# Reading an antibody interface on an ArsR family regulator

The target is an ArsR family transcriptional regulator from Haloprofundus, possibly a single domain of it. Its binding site spans two helices, the loop between them, and a neighbouring pair of strands with their connecting turn.

Target sequence: MNGPTATNSPEATELDADEWNELFDALAVDRRRTVLLELVERGAPLSVDALAEAVFERHGPGADAPHAESTAGIECLRIELYHVDLPKLAAADLVAFDEETQRASATERTAASAELLDGLR

Starting antibody Fv: VH: EVQLVESGGVVVQPGGSLRLSCAASGFTFSSYLMSWVRQAPGKGLEWVSLISEDSSFIYYADSVKGRFTISRDNSKNSLYLQMSSLRAEDTALYYCASSNDSGVGGSGMYMDVWGKGTTVTVSS VL: DIQMTQSPSSLSASVGDRVTITCQASQVIRKMLNWYQQKPGKAPKLLIYDASKLHTGVPSRFSGSGSGTDFTFTISSLQPEDIATYYCQQGYIFPFTFGPGTKVDIK

A model of the two together, with the target as the first chain:
């Protein structure tokens, strides 16, 4: 069983100006698009730790960054994902984020948009 | 002692229904994803279903989707698998297992603690 | 679904021999590959996660390596208690599929 599939009603869902601004803000940052794509691709809810690892592997420092820099970079990403990025994505209804378990999953909205998000990278 | 104990496996006719239980002890059950994994006689392992800590995410293998329902009761430290419309190919030893992603340095899903399994036989 | 293959399907070796088992995924799974040991009549036991990380309490004669699609599991000095079937399992994309297993026997 895969994660939720896109459900398209014949009725279009209209976004007001504030909702469009939230969606734009959420998608403007490459790191947040990477989180969304990871959740859709993996098809399972992921911990903040796992998401930070995935982001770091895609956007991490160049080949000359040693292990110590990697660990510090991943810790910084964890903090930013937990306090900023995942809350912003949740506000845009792009992830379901559980702060207590520190676990996030894609919503149906994100699953429906996965191909478009991959094209914008 | 960390332990998972499955129960409920019996012989059942095709089209029948059965509920498996898994009792956890010795660890914080509510902090783990839980899985059911089965092994047909003389065959390899097949991941059947996954349920998140608070049941907000539930996943089934295609072979059982629509026929099996996973659930958990964190107040009873228990995992369940409700099976219906059973087929001969569902005959297997059914394990419950704790699951999680690995965290720092990796993020793959794995199973750590396994029960001894309970046998389901679907025969006419 | 990601198909997992293992090689060889079975092997026999002497106590003290180095044993190598390979696992191949049908697509890139990064390092998200786990190894399990299943002794006859017992439940599977996690030995190695994320390709190379030894699970708590697992003897150091067991090791793993690889990334991408090609992975290797090694027993540096085979012991009598290592008679078992060994499974790889990808933890990247659900369903988390297992390899068909490699049966290890002692000569």
């Amino acid at each position: 069983m895969n994660g939720p599939t896109a459900t398209n009603s014949p009725e279009a869902t209209e976004l007001d100006a504030d909702e469009w601004n939230e969606l734009f803000d959420a998608l403007a940052v490459d790191r947040r698009r990477t989180v969304l794509l990871e959740l859709v691709e993996r098809g399972a809810p992921l911990s903040v730790d796992a998401l930070a690892e995935a982001v770091f592997e895609r956007h991490g420092p160049g080949a000359d960054a040693p292990h110590a820099e990697s660990t510090a970079g991943i810790e910084c990403l964890r903090i930013e994902l937990y306090h900023v990025d995942l809350p912003k994505l949740a506000a845009a209804d792009l992830v379901a984020f559980d702060e207590e378990t520190q676990r996030a999953s894609a919503t149906e909205r994100t699953a429906a948009s996965a191909e478009l998000l991959d094209g914008l990278r | 002692e960390v332990q998972l104990v499955e129960s409920g496996g019996v012989v059942v006719q095709p089209g029948g229904s059965l509920r498996l239980s898994c009792a956890a002890s010795g660890f914080t059950f509510s902090s783990y994803l839980m899985s059911w994994v089965r092994q047909a006689p003389g065959k390899g392992l097949e991941w059947v279903s996954l349920i998140s800590e608070d049941s907000s995410f539930i996943y089934y293998a295609d072979s059982v989707k629509g026929r099996f329902t996973i659930s958990r009761d964190n107040s009873k430290n228990s995992l369940y698998l409700q099976m219906s419309s059973l087929r001969a190919e569902d005959t297997a030893l059914y394990y419950c297992a704790s699951s999680n992603d690995s965290g720092v340095g990796g993020s793959g899903m794995y199973m750590d603690v396994w029960g001894k399994g309970t046998t389901v036989t679907v025969s006419s | 679904d990601i198909q997992m293959t293992q090689s060889p399907s079975s092997l026999s070796a002497s106590v003290g021999d180095r044993v190598t088992i390979t696992c191949q995924a049908s697509q890139v799974i990064r390092k998200m590959l786990n190894w399990y040991q299943q002794k006859p009549g017992k439940a599977p036991k996690l030995l190695i996660y994320d390709a190379s990380k030894l699970h708590t309490g697992v003897p150091s004669r067991f090791s793993g390596s690889g990334s991408g699609t090609d992975f290797t599991f090694t027993i540096s000095s085979l012991q009598p208690e290592d008679i078992a079937t060994y499974y790889c399992q990808q933890g990247y994309i659900f369903p988390f599929t297992f390899g068909p297993g490699t049966k290890v026997d002692i000569k």

Residues are numbered sequentially along each chain, and binder residues are marked VH or VL. Every complex here is a computed model, so structures and binding outcomes are predictions rather than measurements. Each step mutates the running best, initially the starting Fv.

## Around target Arg103

Step 1. VH Asp101 forms a salt bridge with target Arg103 and hydrogen bonds to target Ser47. What is your verdict on VH Asp101Tyr: a help, a hindrance, or neither?

Result: A predicted hindrance, so the starting design stays. The tyrosine lies against target Pro45, Leu46 and Arg103 and hydrogen bonds to the Pro45 backbone. That apparently cannot repay the lost charge pair and bonds to Ser47.

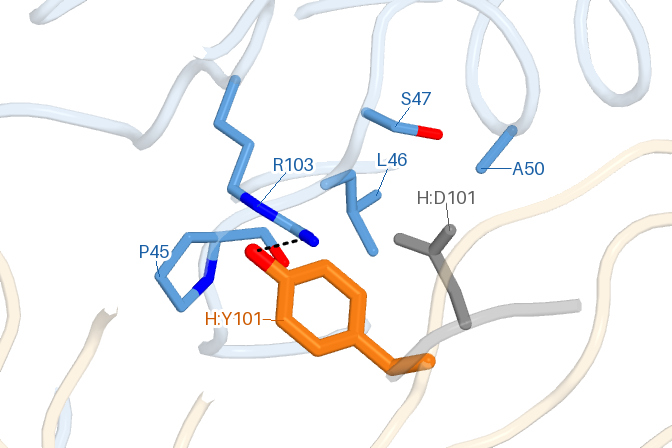
VH Asp101Tyr, with the old side chain gray, the new one orange, and target residues including Pro45, Ser47 and Arg103 blue. Each close-up shows one of several predicted models, with close polar atoms joined by dashes; the text goes by what most predictions agree on, which may be fewer bonds.

Step 2. VH Glu53 rests against target Thr101 and forms a salt bridge with Arg103, while VL Ile93 touches target Glu41. How does a variant with VH Glu53Gly and VL Ile93Trp bind compared with the running best?

Result: It is predicted to bind far more weakly, and the model cannot place it reliably. Losing the salt bridge or crowding in a bulky indole could each be responsible.

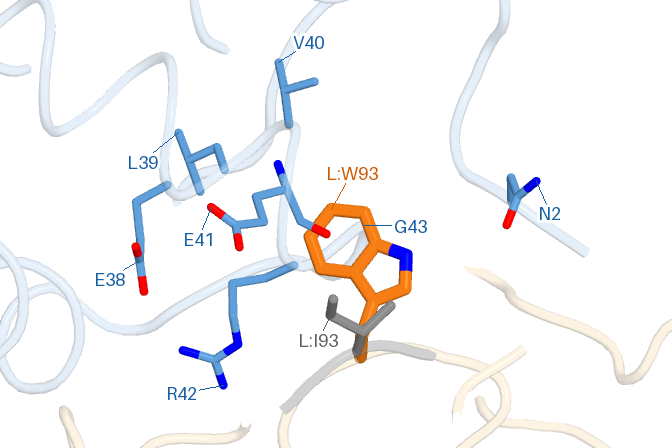
VL Ile93Trp laid onto the earlier design's pose, near target Glu38, Glu41 and Arg42.

Step 3. VH Leu33 leans on target Arg103. How does VH Leu33Tyr fare against the running best?

Result: About equally in the prediction, so leucine stays. The tyrosine hydrogen bonds to target Arg103, but the binder shifts. VH Glu53 loses its packing on that arginine and VH Ser107 its backbone bond to target Arg42, while VH Asp54 moves away from the like-charged target Asp98. Gains and losses plausibly cancel.

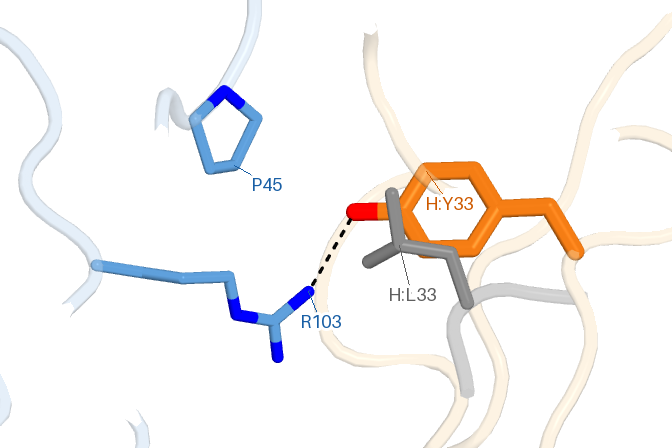
VH Leu33Tyr beside target Pro45 and Arg103.

Step 4. VH Glu53 and VH Asp101 both pair with the positive charge of target Arg103. Is combining VH Glu53His with VH Asp101Val harmful or helpful to the complex?

Result: Very harmful, by prediction, with no dependable pose. Removing both acids probably leaves the arginine without a countercharge, though their separate shares are unknown.

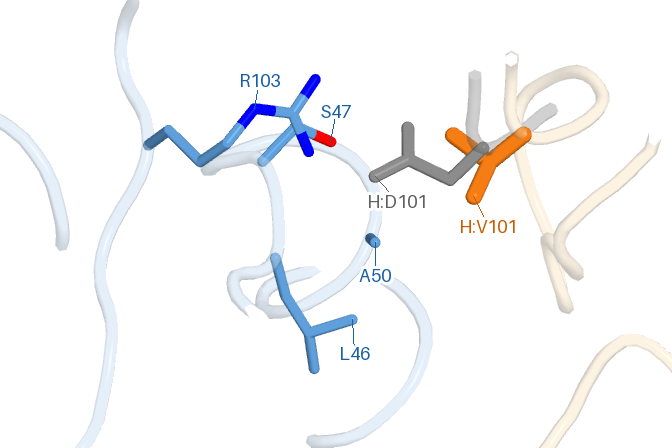
VH Asp101Val overlaid on the earlier design's pose, with target Leu46, Ser47, Ala50 and Arg103.

## The target's Pro45 loop and flanking helices

Step 5. VH Phe57 sits against target Pro45. How would you classify the effect of VH Phe57Val on affinity: enhancing, neutral, or detrimental?

Result: Strongly detrimental in the model, which settles on no clear arrangement. Aromatic faces pack well against proline rings, and the short, branched valine probably cannot cover the same surface.

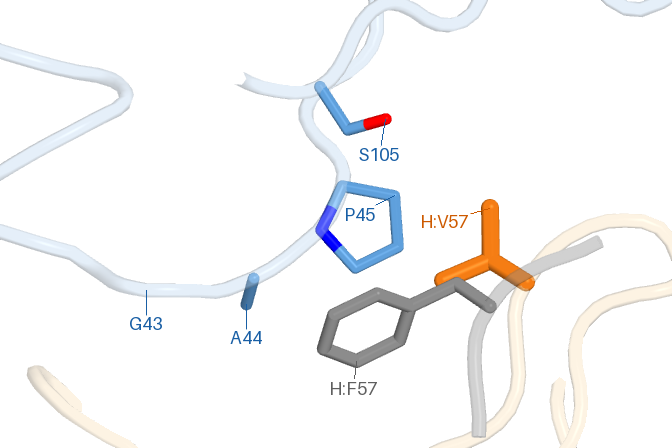
VH Phe57Val with target Gly43, Ala44, Pro45 and Ser105.

Step 6. VH Gly108 only grazes target Arg42. If we introduce VH Gly108Gln, does binding go down?

Result: Yes, predicted binding drops. The pose shifts, yet glutamine makes just as little contact with the arginine. The contacts do not explain the loss; perhaps CDR-H3 needs glycine's backbone freedom here.

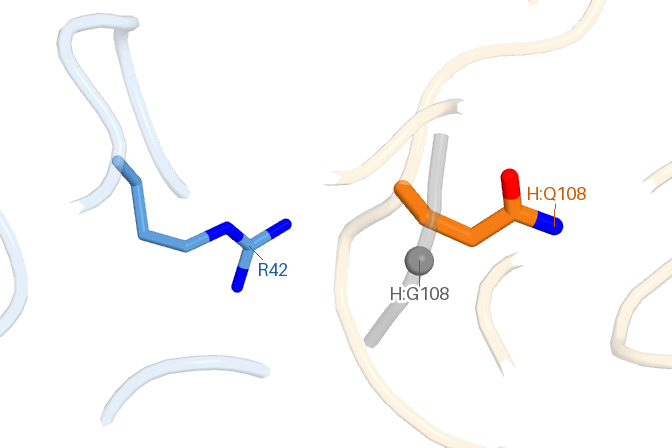
VH Gly108Gln next to target Arg42.

Step 7. VH Gly106 makes only glancing contact with the target's Glu53. Is VH Gly106Tyr a help, a hindrance, or neither?

Result: A large predicted hindrance, leaving the binder's placement uncertain. A ring may not fit beside the target helix, or the loop may need a bend that glycine makes easily.

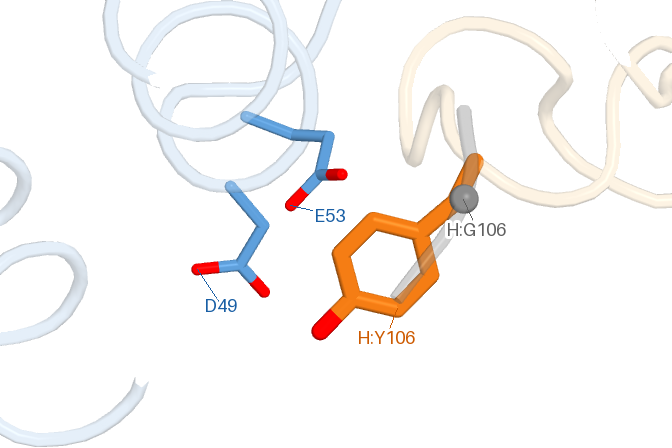
VH Gly106Tyr near target Asp49 and Glu53.

Step 8. VL Phe94 brushes target Met1, Arg42 and Gly43. How does the VL Phe94Thr variant bind compared with the running best, still the starting design?

Result: It is predicted to bind more tightly and becomes the running best. Threonine hydrogen bonds to the backbone of target Gly43. Elsewhere, VH Leu50 reaches target Pro45 and VH Phe57 reaches target Asp98, while VH Ser107 leaves target Ala50. A small polar side chain seems to suit this exposed backbone better than a loosely engaged ring.

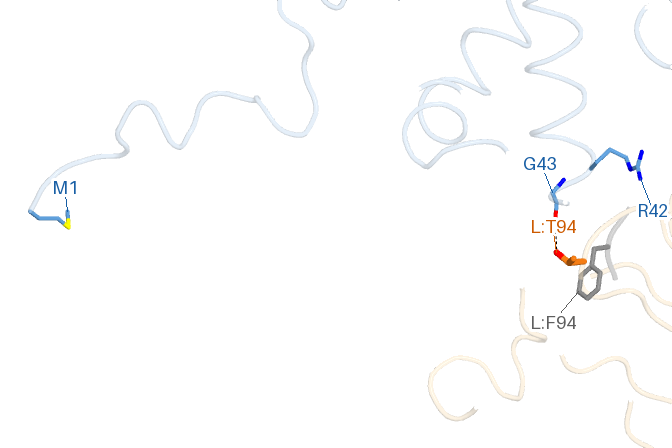
VL Phe94Thr with target Met1, Arg42 and Gly43.

Step 9. VH Asp101 still pairs with target Arg103, and VH Gly108 skims target Arg42. How does VH Asp101Ser together with VH Gly108Tyr fare?

Result: Far worse in the prediction, without a trustworthy pose. Each position has already suffered from a different single mutation, so lost charge and lost loop flexibility may both contribute.

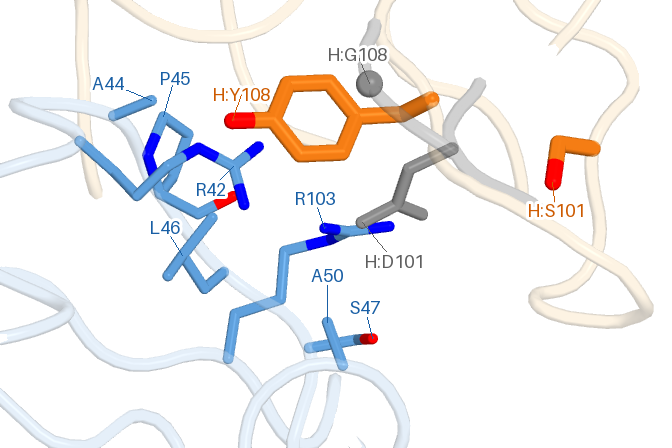
VH Gly108Tyr and VH Asp101Ser laid onto the earlier design's pose, near target Arg42, Ser47 and Arg103.

Step 10. VL Tyr92 lies across target Glu41 and Arg42, hydrogen bonding to the former and, through its backbone, the latter. VL Phe96 scarcely reaches target Ala44. Is VL Tyr92Trp with VL Phe96Trp harmful or helpful?

Result: Harmful, as modelled, so neither is kept. VL Trp92 holds on to target Arg42 but not Glu41, and VL Arg30 loses a salt bridge to that glutamate. VL Trp96 meets target Ala44, and VL Thr94 gains a backbone bond to target Arg42. Releasing Glu41 may outweigh these gains, although neither mutation is tested alone.

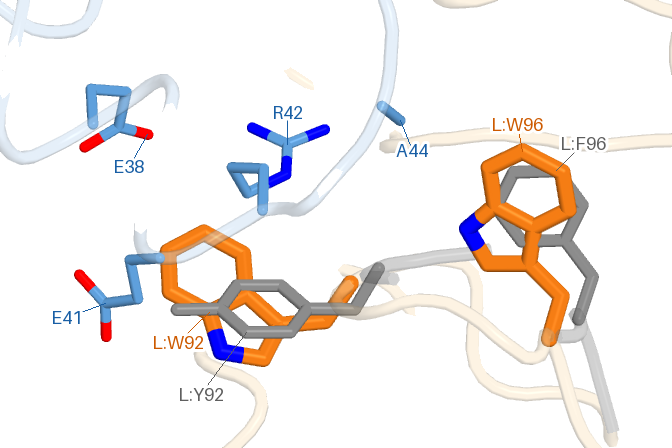
VL Tyr92Trp and VL Phe96Trp with target Glu38, Glu41, Arg42 and Ala44.

## The target's strands and the adjoining loop

Step 11. VH Leu50 contacts target Pro45, while VH Glu53 touches target Thr101 and pairs with Arg103. Is VH Leu50Tyr plus VH Glu53Trp enhancing, neutral, or detrimental for affinity?

Result: Severely detrimental by computation, and no convincing complex emerges. Every variant lacking VH Glu53 does badly, which suggests its charge matters, but each carries a second mutation. Added bulk could also be at fault here.

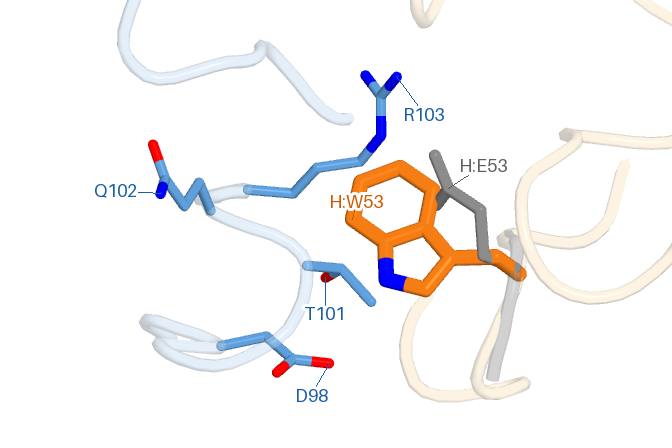
VH Glu53Trp superposed on the earlier design's pose, with target Asp98, Thr101 and Arg103.

Step 12. VH Leu33 touches target Arg103, and VH Phe57 now nestles among target Pro45, Ala96, Asp98, Arg103, Ala104 and Ser105. If we introduce VH Leu33Trp and VH Phe57Met, does binding go down?

Result: Yes, predicted binding falls sharply, and the pose is unresolved. Methionine, like valine, may be a poor substitute for a flat ring, and tryptophan may overfill a position that tolerates tyrosine.

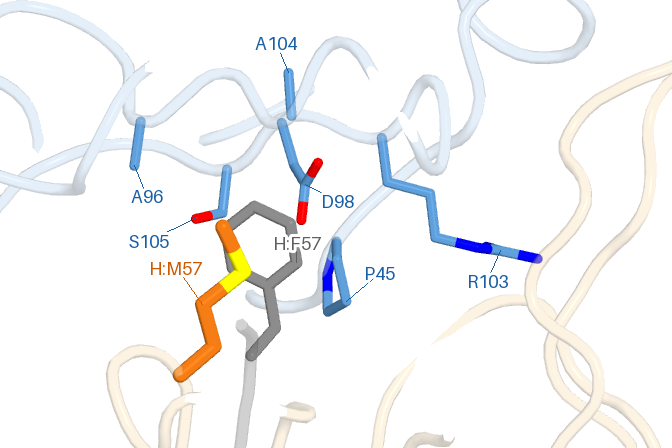
VH Phe57Met among target residues including Pro45, Ala96, Asp98 and Arg103.

Step 13. VH Asp54 touches target Thr101 and lies near the like-charged target Asp98, while VH Met109 has no consistent target contact. What is your verdict on VH Asp54Thr with VH Met109Phe: a help, a hindrance, or neither?

Result: A predicted help, and both mutations join the running best. Threonine hydrogen bonds to target Asp98, and phenylalanine settles onto target Ala44 and Pro45. The first plausibly relieves repulsion and the second buries nonpolar surface, but the credit cannot be divided.

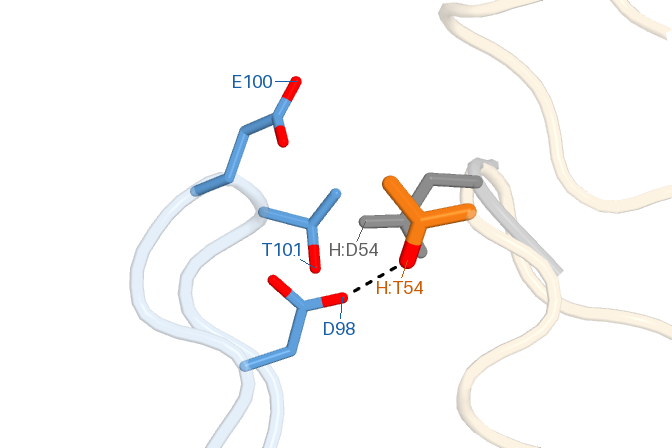
VH Asp54Thr beside target Asp98, Glu100 and Thr101.

## From target Arg42 to Pro45

Step 14. VL Ile93 now rests on target Arg42. How does the VL Ile93Ala variant bind compared with the running best?

Result: It is expected to bind more tightly, and the mutation is carried forward. Alanine keeps the contact, while neighbouring VL Thr94 gains a backbone-to-backbone hydrogen bond with target Arg42 and packs against Gly43. The smaller side chain probably lets CDR-L3 approach more closely, which also fits the poor showing of the pair that puts tryptophan here.

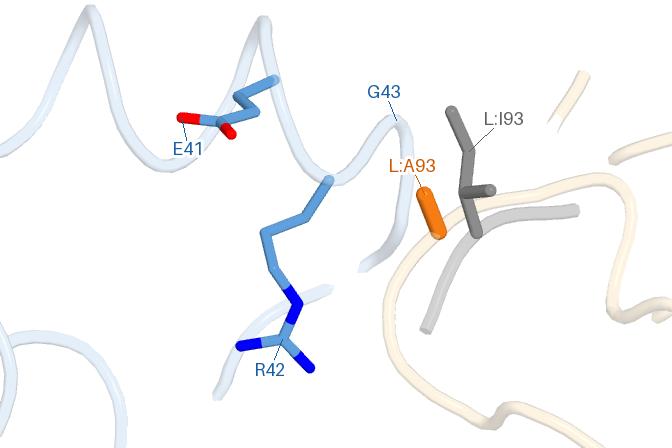
VL Ile93Ala with target Glu41, Arg42 and Gly43.

Step 15. VH Tyr59 covers target Gly43, Ala44 and Pro45 and hydrogen bonds to target Ser105. How does VH Tyr59Met fare against the running best?

Result: About equally in the model, so tyrosine stays. Methionine retains only target Ala44 and Pro45, VH Phe109 slips off that proline, and VL Thr94 gains contact with the alanine. The contacts do not fully explain why the losses cost so little.

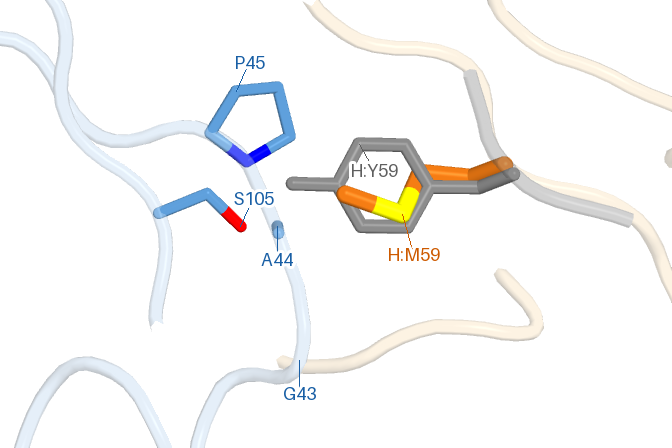
VH Tyr59Met near target Gly43, Ala44, Pro45 and Ser105.

## The whole interface

The overall best design carries VH Asp54Thr, VH Met109Phe, VL Ile93Ala and VL Phe94Thr. Its predicted binding ranks far above the start's, and its interface is modelled with confidence.

Final sequence: VH: EVQLVESGGVVVQPGGSLRLSCAASGFTFSSYLMSWVRQAPGKGLEWVSLISETSSFIYYADSVKGRFTISRDNSKNSLYLQMSSLRAEDTALYYCASSNDSGVGGSGFYMDVWGKGTTVTVSS VL: DIQMTQSPSSLSASVGDRVTITCQASQVIRKMLNWYQQKPGKAPKLLIYDASKLHTGVPSRFSGSGSGTDFTFTISSLQPEDIATYYCQQGYATPFTFGPGTKVDIK

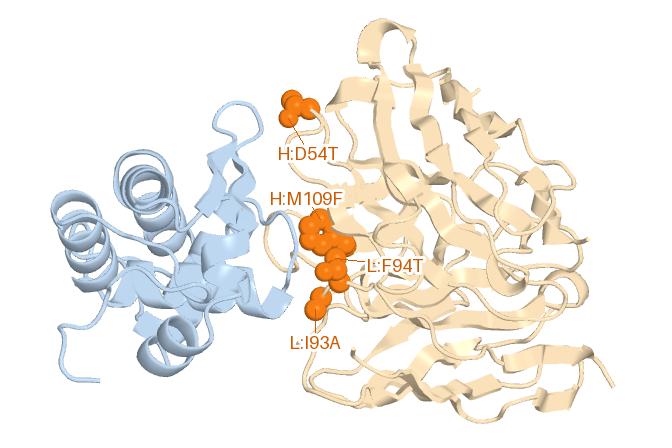
The final complex, with the target pale blue, the binder pale orange, and side chains that differ from the start as orange spheres.

What does this target want from a binder? Around target Arg103, the predictions favor the acids VH Glu53 and VH Asp101, with leucine or tyrosine at VH 33. Beside target Asp98, the favored design offers neutral hydroxyls from VH Thr54 and VH Ser56. Target Pro45 takes a nonpolar cover of VH Leu50, Phe57, Tyr59 and Phe109. The ring appears important at VH 57 but replaceable by methionine at VH 59, and the evidence for VH Thr54 and Phe109 applies only to the pair.

Along target Arg42 and Gly43, the predictions favor small side chains that allow backbone hydrogen bonds, VL Ala93 and VL Thr94, while VL Tyr92 holds target Glu41. They disfavor removing the acids around target Arg103, shrinking VH Phe57, enlarging VL 92 and 96 together, and putting large side chains in place of VH Gly106 or Gly108, however little those glycines touch the target.